# Side-chain swaps in a minibinder for a MerR family regulator

The target is a MerR family transcriptional regulator from Desulfovibrionales.

Target sequence: MQIREHGLPAPSVRIGTREFLELTGLTEAALAELVRMNWIVPARTAQRECLFMAADVPRVRRYVRLCMDFELHAVAGSIIVDLLERIDMLERQVRSLSGR

Starting binder: SLREMEKEGRNDRVWKRMFREALERTGSLTLAYRAWAAADSVQEANAENDDAEGVEREAERAVERVLSQ

In silico complex, binder last:
């Protein structure tokens, strides 16, 4: 598996819990909380460990930085990240409609 | 102390300043957080760039694009 310049594996790669924690900087407790909130939804295997999408790593890293900078509880930080992502998506959609 | 911890956080200074200035300029928490996110994205994309002043100027330009929609 090749890690990109930003310390991130290819977006389509699934990674285990240990690697996900290392790449995101989360503690096990923090990750468990995000999973309980359904903010991060790992793939479930019948007899194997949780698998996380490598594409989730940049999103979680932003979450970690946001919570640190503003001393936020997990719920508040996840909501702000979600809203920022939604605004980005809506802006792209508006640009597409305007360019028609 | 909290003051000493703040002195050691390089991105804390830049990102908090851009958030605060955006909030003062616009009166909008939404735009203030968007300004923070624009700066954060520039920092992440330039994590291995040793030119801290250049990266900060790029972050300022990204923030201005957000605020001047």
């Amino acid at each position: 598996m090749q890690i990109r310049e930003h310390g991130l594996p290819a977006p389509s790669v699934r990674i285990g819990t240990r690697e996900f924690l290392e790449l995101t900087g989360l503690t096990e407790a923090a990750l468990a909380e995000l999973v309980r909130m359904n903010w991060i939804v790992p793939a479930r295997t019948a007899q194997r460990e949780c698998l996380f999408m490598a594409a989730d790593v940049p999103r979680v890293r932003r979450y970690v930085r946001l919570c640190m900078d503003f001393e936020l509880h997990a719920v508040a930080g996840s909501i702000i990240v979600d809203l920022l992502e939604r605004i980005d998506m809506l802006e792209r959609q508006v640009r597409s409609l305007s360019g028609r | 102390s909290l003051r000493e911890m703040e002195k050691e956080g390089r991105n804390d200074r830049v990102w908090k300043r851009m958030f605060r200035e955006a909030l003062e300029r616009t009166g909008s928490l939404t735009l203030a957080y968007r300004a923070w996110a624009a700066a954060d994205s520039v920092q992440e994309a330039n994590a291995e760039n040793d030119d801290a002043e250049g990266v900060e100027r790029e972050a300022e330009r990204a923030v201005e694009r957000v605020l001047s929609q």

All structures and binding outcomes here are computed predictions, not measurements.

## Trp15His

What happens when histidine replaces Trp15 in the binder's first helix? Predicted affinity is lower. The tryptophan lies against target Arg65, which a smaller ring may cover less well, but the variant cannot be placed reliably. The starting binder remains the template, the best design so far, on which each swap is made.

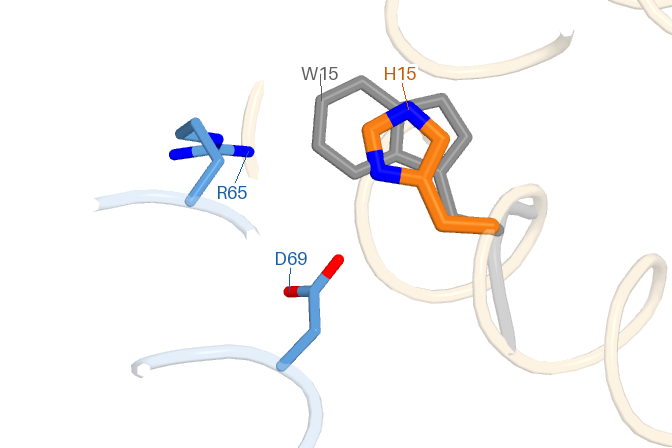
Trp15His laid onto the template's pose, with the old side chain gray, the new one orange, and target Arg65 and Asp69 blue. Dashes in these pictures mark polar contacts in a single prediction; the description keeps to bonds found in a majority of the models.

## Asp12Ala

Does Asp12Ala, also in the first helix, make a difference? Predicted affinity hardly moves. The aspartate has no consistent target partner, and alanine only grazes target Asp69. Elsewhere, binder Arg34 loses contact with target Leu84. The template keeps Asp12.

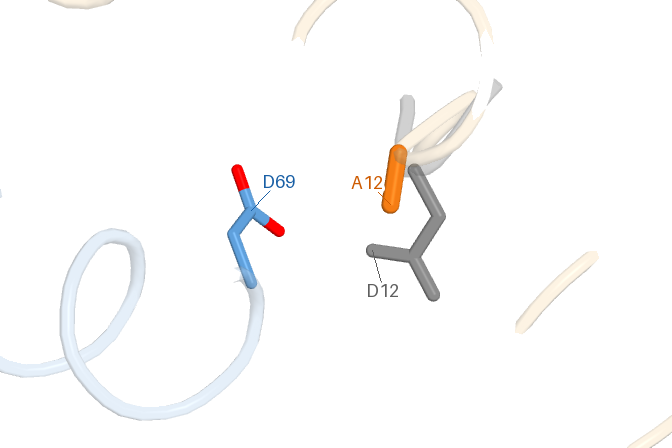
Asp12Ala beside target Asp69.

## Phe19Trp

How does the larger ring of Phe19Trp fare? Predicted affinity is about the same. Either aromatic side chain reaches from the first helix to target Phe70, so the extra bulk seems to add little. Phe19 stays.

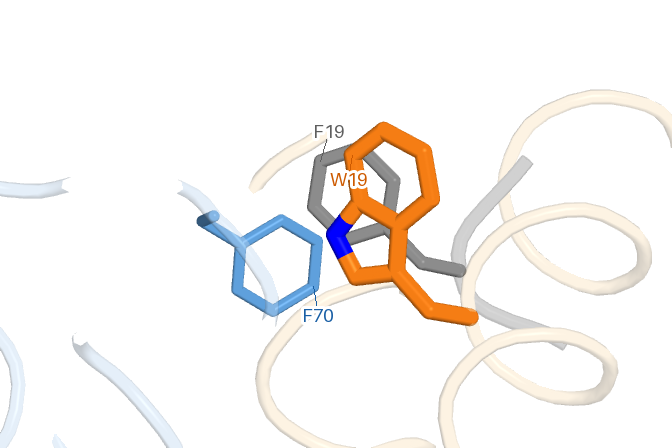
Phe19Trp with target Phe70.

## Arg34His

What does Arg34His do in the second helix? It is predicted to destabilize the complex. Arginine lays its long stem against target Leu84 and Ile87 and forms a salt bridge with target Glu91. Histidine, shorter and mostly neutral, probably cannot do both, though its pose is uncertain. Arg34 stays.

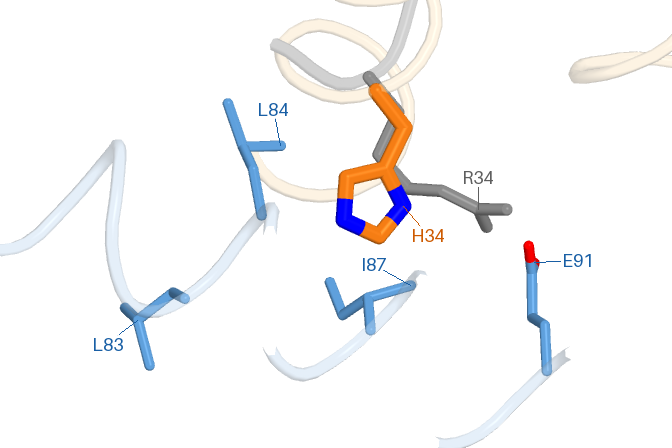
Arg34His overlaid on the template's pose, with target Leu84, Ile87 and Glu91.

## Tyr33Leu

And Tyr33Leu, one position earlier? Predicted affinity is higher, and this design becomes the template. Tyrosine touches target Leu66, Phe70 and Ile80, whereas leucine meets target Phe70 and Leu84. Binder Ala37 takes over from Arg34 against target Leu84 and gains a backbone hydrogen bond to target Arg62. The smaller side chain may let the helix settle better onto this hydrophobic patch.

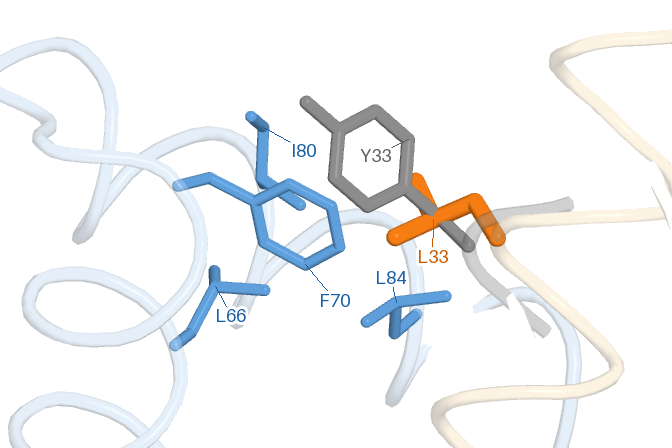
Tyr33Leu among target Leu66, Phe70, Ile80 and Leu84.

## Leu33Val

What if Leu33Val shrinks that side chain further? Predicted affinity is lower, so Leu33 remains. Valine keeps the contact with target Leu84 but loses target Phe70, perhaps because it is one carbon shorter.

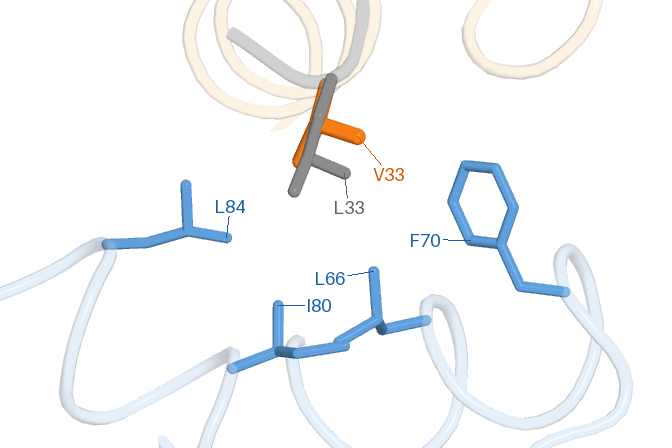
Leu33Val with target Leu66, Phe70, Ile80 and Leu84.

## Glu44Phe

How does the second helix take Glu44Phe? The swap is predicted to destabilize the complex and is dropped. Glutamate forms salt bridges with target Arg61 and Arg65. The variant's placement is unclear, but an uncharged ring cannot make those pairings.

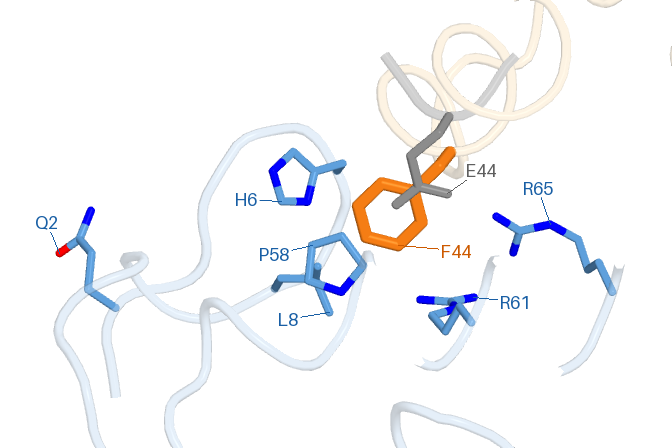
Glu44Phe with target residues including Pro58, Arg61 and Arg65.

## Trp15Arg

Back in the first helix, what comes of Trp15Arg? Predicted affinity is much higher, making this the new template. Like tryptophan, arginine rests against target Arg65, and it adds a salt bridge with target Asp69. That bridge appears to outweigh the cost of bringing two positive side chains close together.

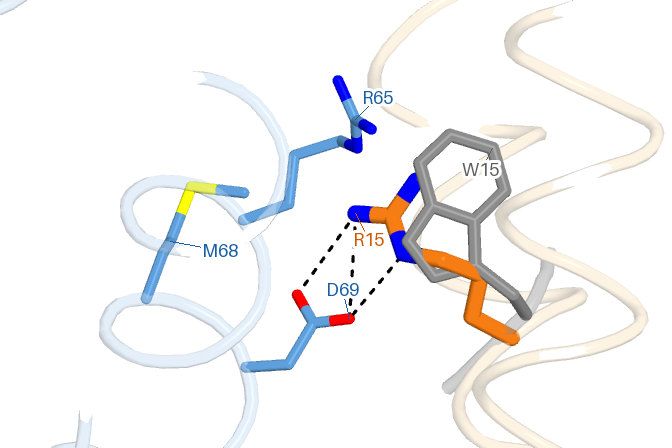
Trp15Arg with target Arg65, Met68 and Asp69.

## Glu44Gln

What is the effect of trading acid for amide with Glu44Gln? Predicted affinity is lower, and Glu44 stays. Glutamine touches target Arg65 and hydrogen bonds to it, but the salt bridges to target Arg61 and Arg65 are gone. Since the two side chains are so similar in shape, charge is the likely difference.

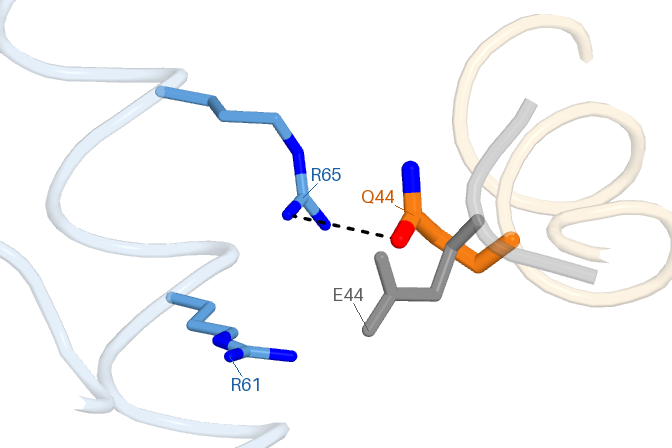
Glu44Gln beside target Arg61 and Arg65.

## Asp40Val

What about Asp40Val, one turn back along the second helix? It is predicted to destabilize the complex greatly. Aspartate pairs with target Arg62 and Arg65, while valine finds no lasting contact. The backbone hydrogen bond from binder Ala37 to target Arg62 also disappears. The acid seems to anchor this stretch, and it is retained.

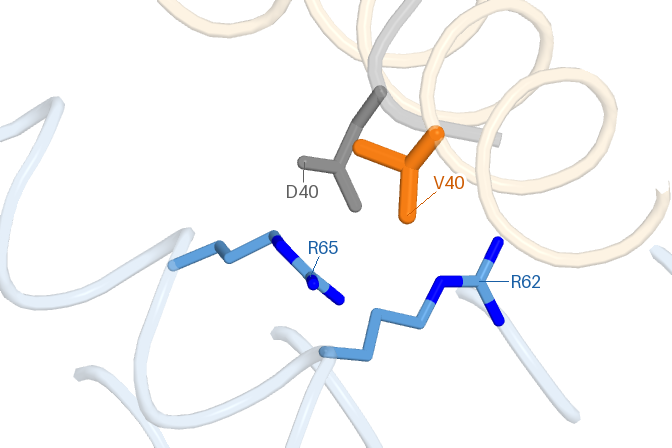
Asp40Val with target Arg62 and Arg65.

## Glu44Met

How does the flexible, nonpolar side chain of Glu44Met compare? This design has lower predicted affinity and is set aside. Methionine leans on target Arg65, but that apparently cannot replace glutamate's salt bridges to target Arg61 and Arg65.

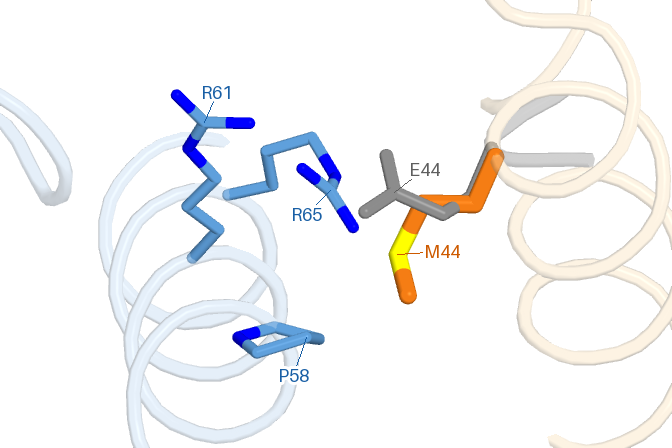
Glu44Met with target Pro58, Arg61 and Arg65.

## Thr26Ile

Does Thr26Ile in the first helix matter? Predicted affinity is far lower, so Thr26 stays. The threonine has no regular contact with the target, and the variant has no dependable pose, so the contacts leave this result unexplained.

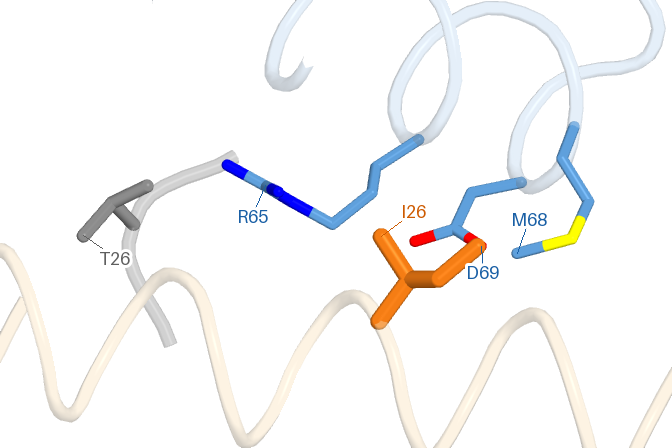
Thr26Ile laid onto the template's pose, with target Arg65, Met68 and Asp69.

## Trp36Ile

What follows from Trp36Ile in the second helix? The swap is predicted to destabilize the complex severely. Tryptophan spans target Arg65, Leu66, Asp69 and Phe70 and hydrogen bonds to that aspartate. The variant's contacts are uncertain, but isoleucine lacks both the broad ring and its hydrogen-bond donor, a plausible reason for the drop. Trp36 is kept.

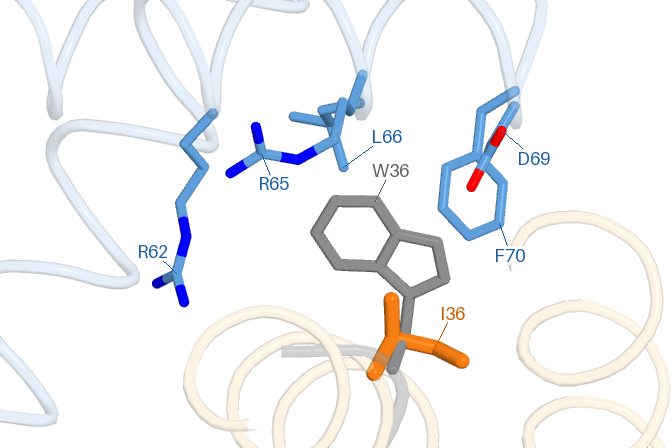
Trp36Ile overlaid on the template's pose, with target Arg62, Arg65, Leu66, Asp69 and Phe70.

## Leu33Gly

Where does Leu33Gly leave the design? Its predicted affinity is much lower, and the template stands. Leucine here touches target Phe70, Ile80 and Leu84, while glycine holds none of them. Removing the side chain probably leaves a gap and may also loosen the second helix.

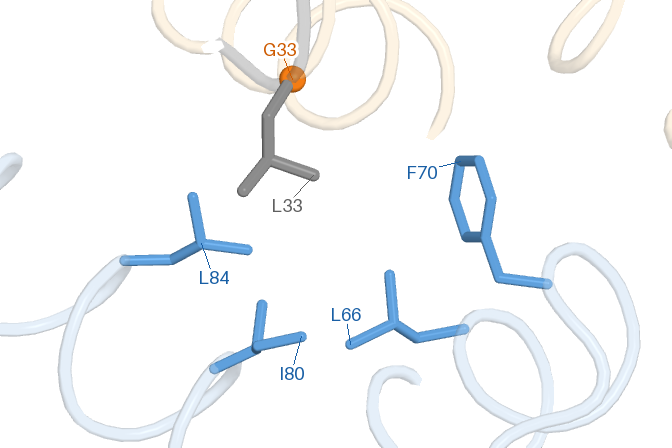
Leu33Gly with target Leu66, Phe70, Ile80 and Leu84.

## Ala47Glu

What does Ala47Glu bring to a binder loop? Predicted affinity is essentially unchanged, so Ala47 remains. Alanine has no settled target contact, whereas glutamate forms a salt bridge with target Arg61. That arginine already pairs with binder Glu44 in the template, which may limit the value of another acid.

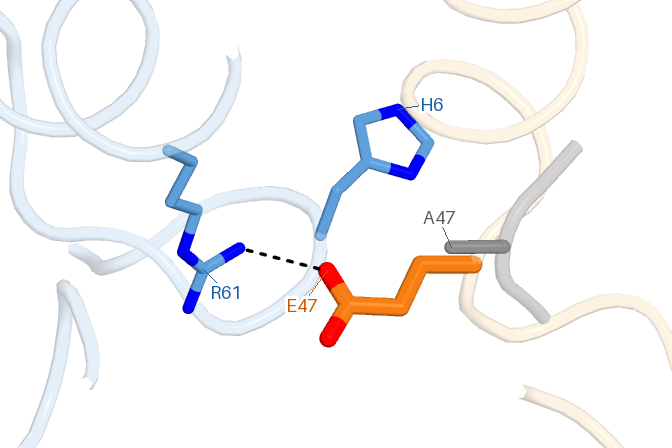
Ala47Glu with target His6 and Arg61.

## Ser41Asn and Glu44Arg

How do Ser41Asn and Glu44Arg fare together in the second helix? They are predicted to destabilize the complex strongly, and neither is kept. Asparagine preserves serine's hydrogen bond to target Arg62. Arginine gives up the bridges to target Arg61 and Arg65 for one with target Glu5, and puts positive charge near target Arg65. The charge reversal is a plausible cause, but this design cannot separate the two swaps.

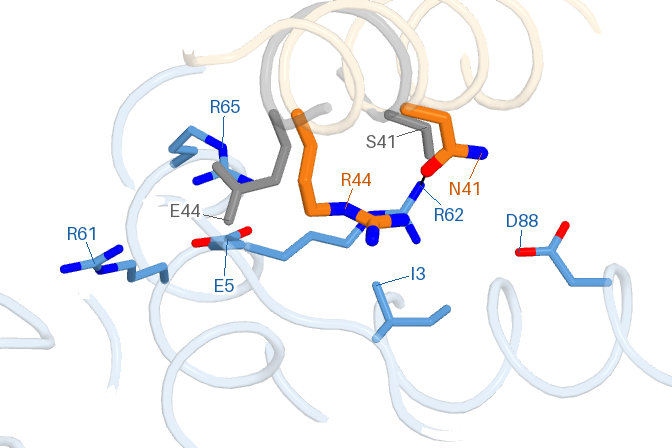
Ser41Asn and Glu44Arg with target residues including Glu5, Arg61, Arg62 and Arg65.

## Leu33Ile

Does moving the side chain's branch with Leu33Ile change anything? Predicted affinity stays about level. Isoleucine holds target Phe70 and Leu84 while losing target Ile80, suggesting that a hydrophobic residue of this size fits in either shape. The template keeps leucine.

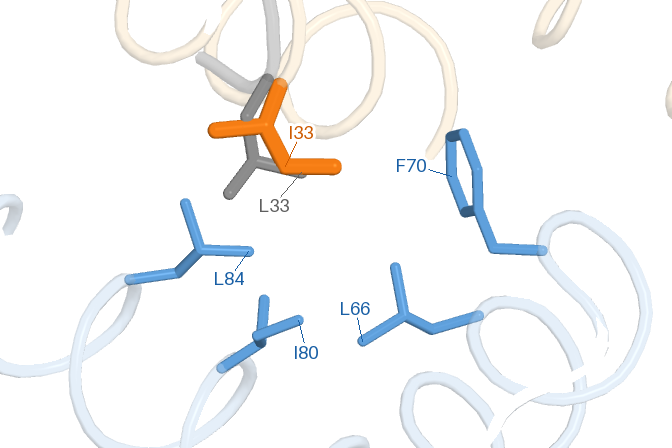
Leu33Ile among target Leu66, Phe70, Ile80 and Leu84.

## Asp12Ala and Gln43Phe

What happens when Asp12Ala in the first helix joins Gln43Phe in the second? The pair is predicted to stabilize the complex, and both enter the template. Binder Asp12 now sits near the like-charged target Asp69, which alanine merely brushes. Neither glutamine nor phenylalanine at position 43 keeps a target contact, and binder Leu33 loses touch with target Phe70.

Relief of charge repulsion could contribute. However, Asp12Ala alone made little difference on an earlier template, and neither swap is isolated on this one, so the gain belongs to the pair.

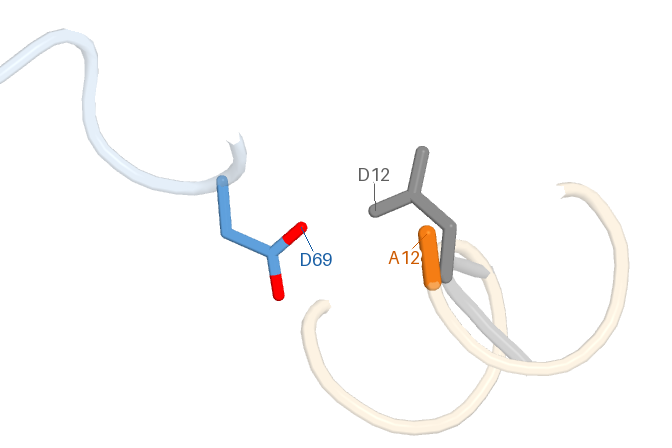
Asp12Ala next to target Asp69.

## Asp40Gly and Ser41Thr

What do the second-helix neighbors Asp40Gly and Ser41Thr do together? Predicted affinity is far lower, and both are dropped. Threonine retains the hydrogen bond to target Arg62, but glycine loses the salt bridges to target Arg62 and Arg65, only skimming the latter. Binder Ala37 loses its backbone hydrogen bond, and binder Leu33 exchanges target Ile80 for Phe70. Losing the acid fits the Asp40Val result, though threonine may also play a part.

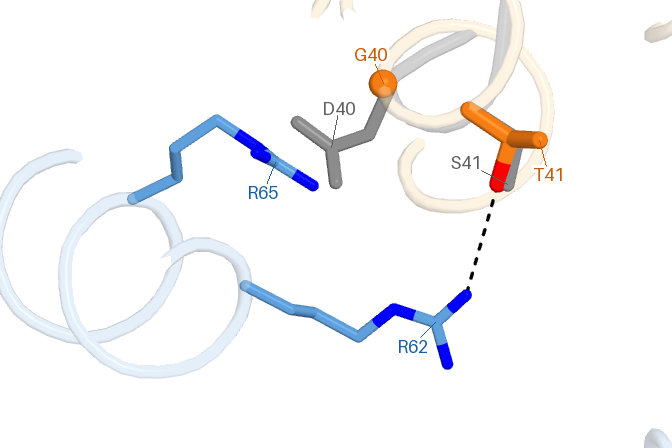
Asp40Gly and Ser41Thr with target Arg62 and Arg65.

## Asp12Ala, Trp15Arg, Tyr33Leu and Gln43Phe together

The best design of the series carries these four swaps, and its predicted affinity is much higher than the starting binder's. Its interface is modelled with confidence.

Final binder: SLREMEKEGRNARVRKRMFREALERTGSLTLALRAWAAADSVFEANAENDDAEGVEREAERAVERVLSQ

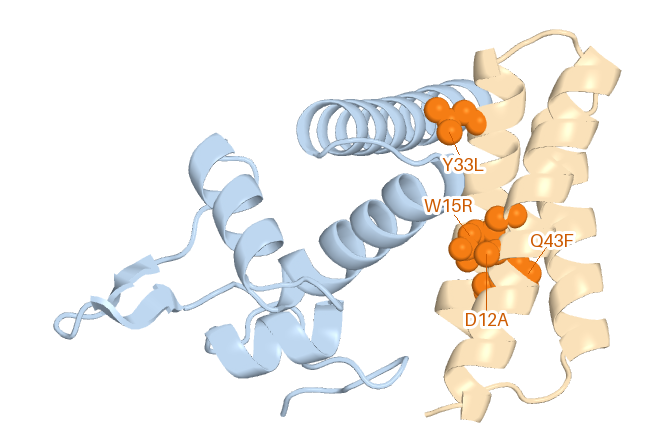
The final complex, with the target pale blue, the binder pale orange and side chains that differ from the start as orange spheres.

## What this target wants from a binder

The predictions favor acids facing the target's arginine cluster: binder Asp40 for target Arg62 and Arg65, and binder Glu44 for target Arg61 and Arg65. Binder Ser41 and the Ala37 backbone add hydrogen bonds to target Arg62. Arginines are favored at binder positions 15 and 34, where they combine packing with salt bridges to target Asp69 and Glu91, respectively.

For the target's hydrophobic patch, the predictions favor tryptophan at binder position 36, leucine or isoleucine at 33, and phenylalanine or tryptophan at 19. Binder Ala12 and Phe43 are supported only as a pair.

Changes predicted to weaken binding, and so best avoided, include removing the acid at binder position 40 or 44, histidine at 15 or 34, isoleucine at 36, and tyrosine, valine or glycine in place of Leu33. Thr26Ile is also strongly disfavored, even though that threonine has no regular partner on the target.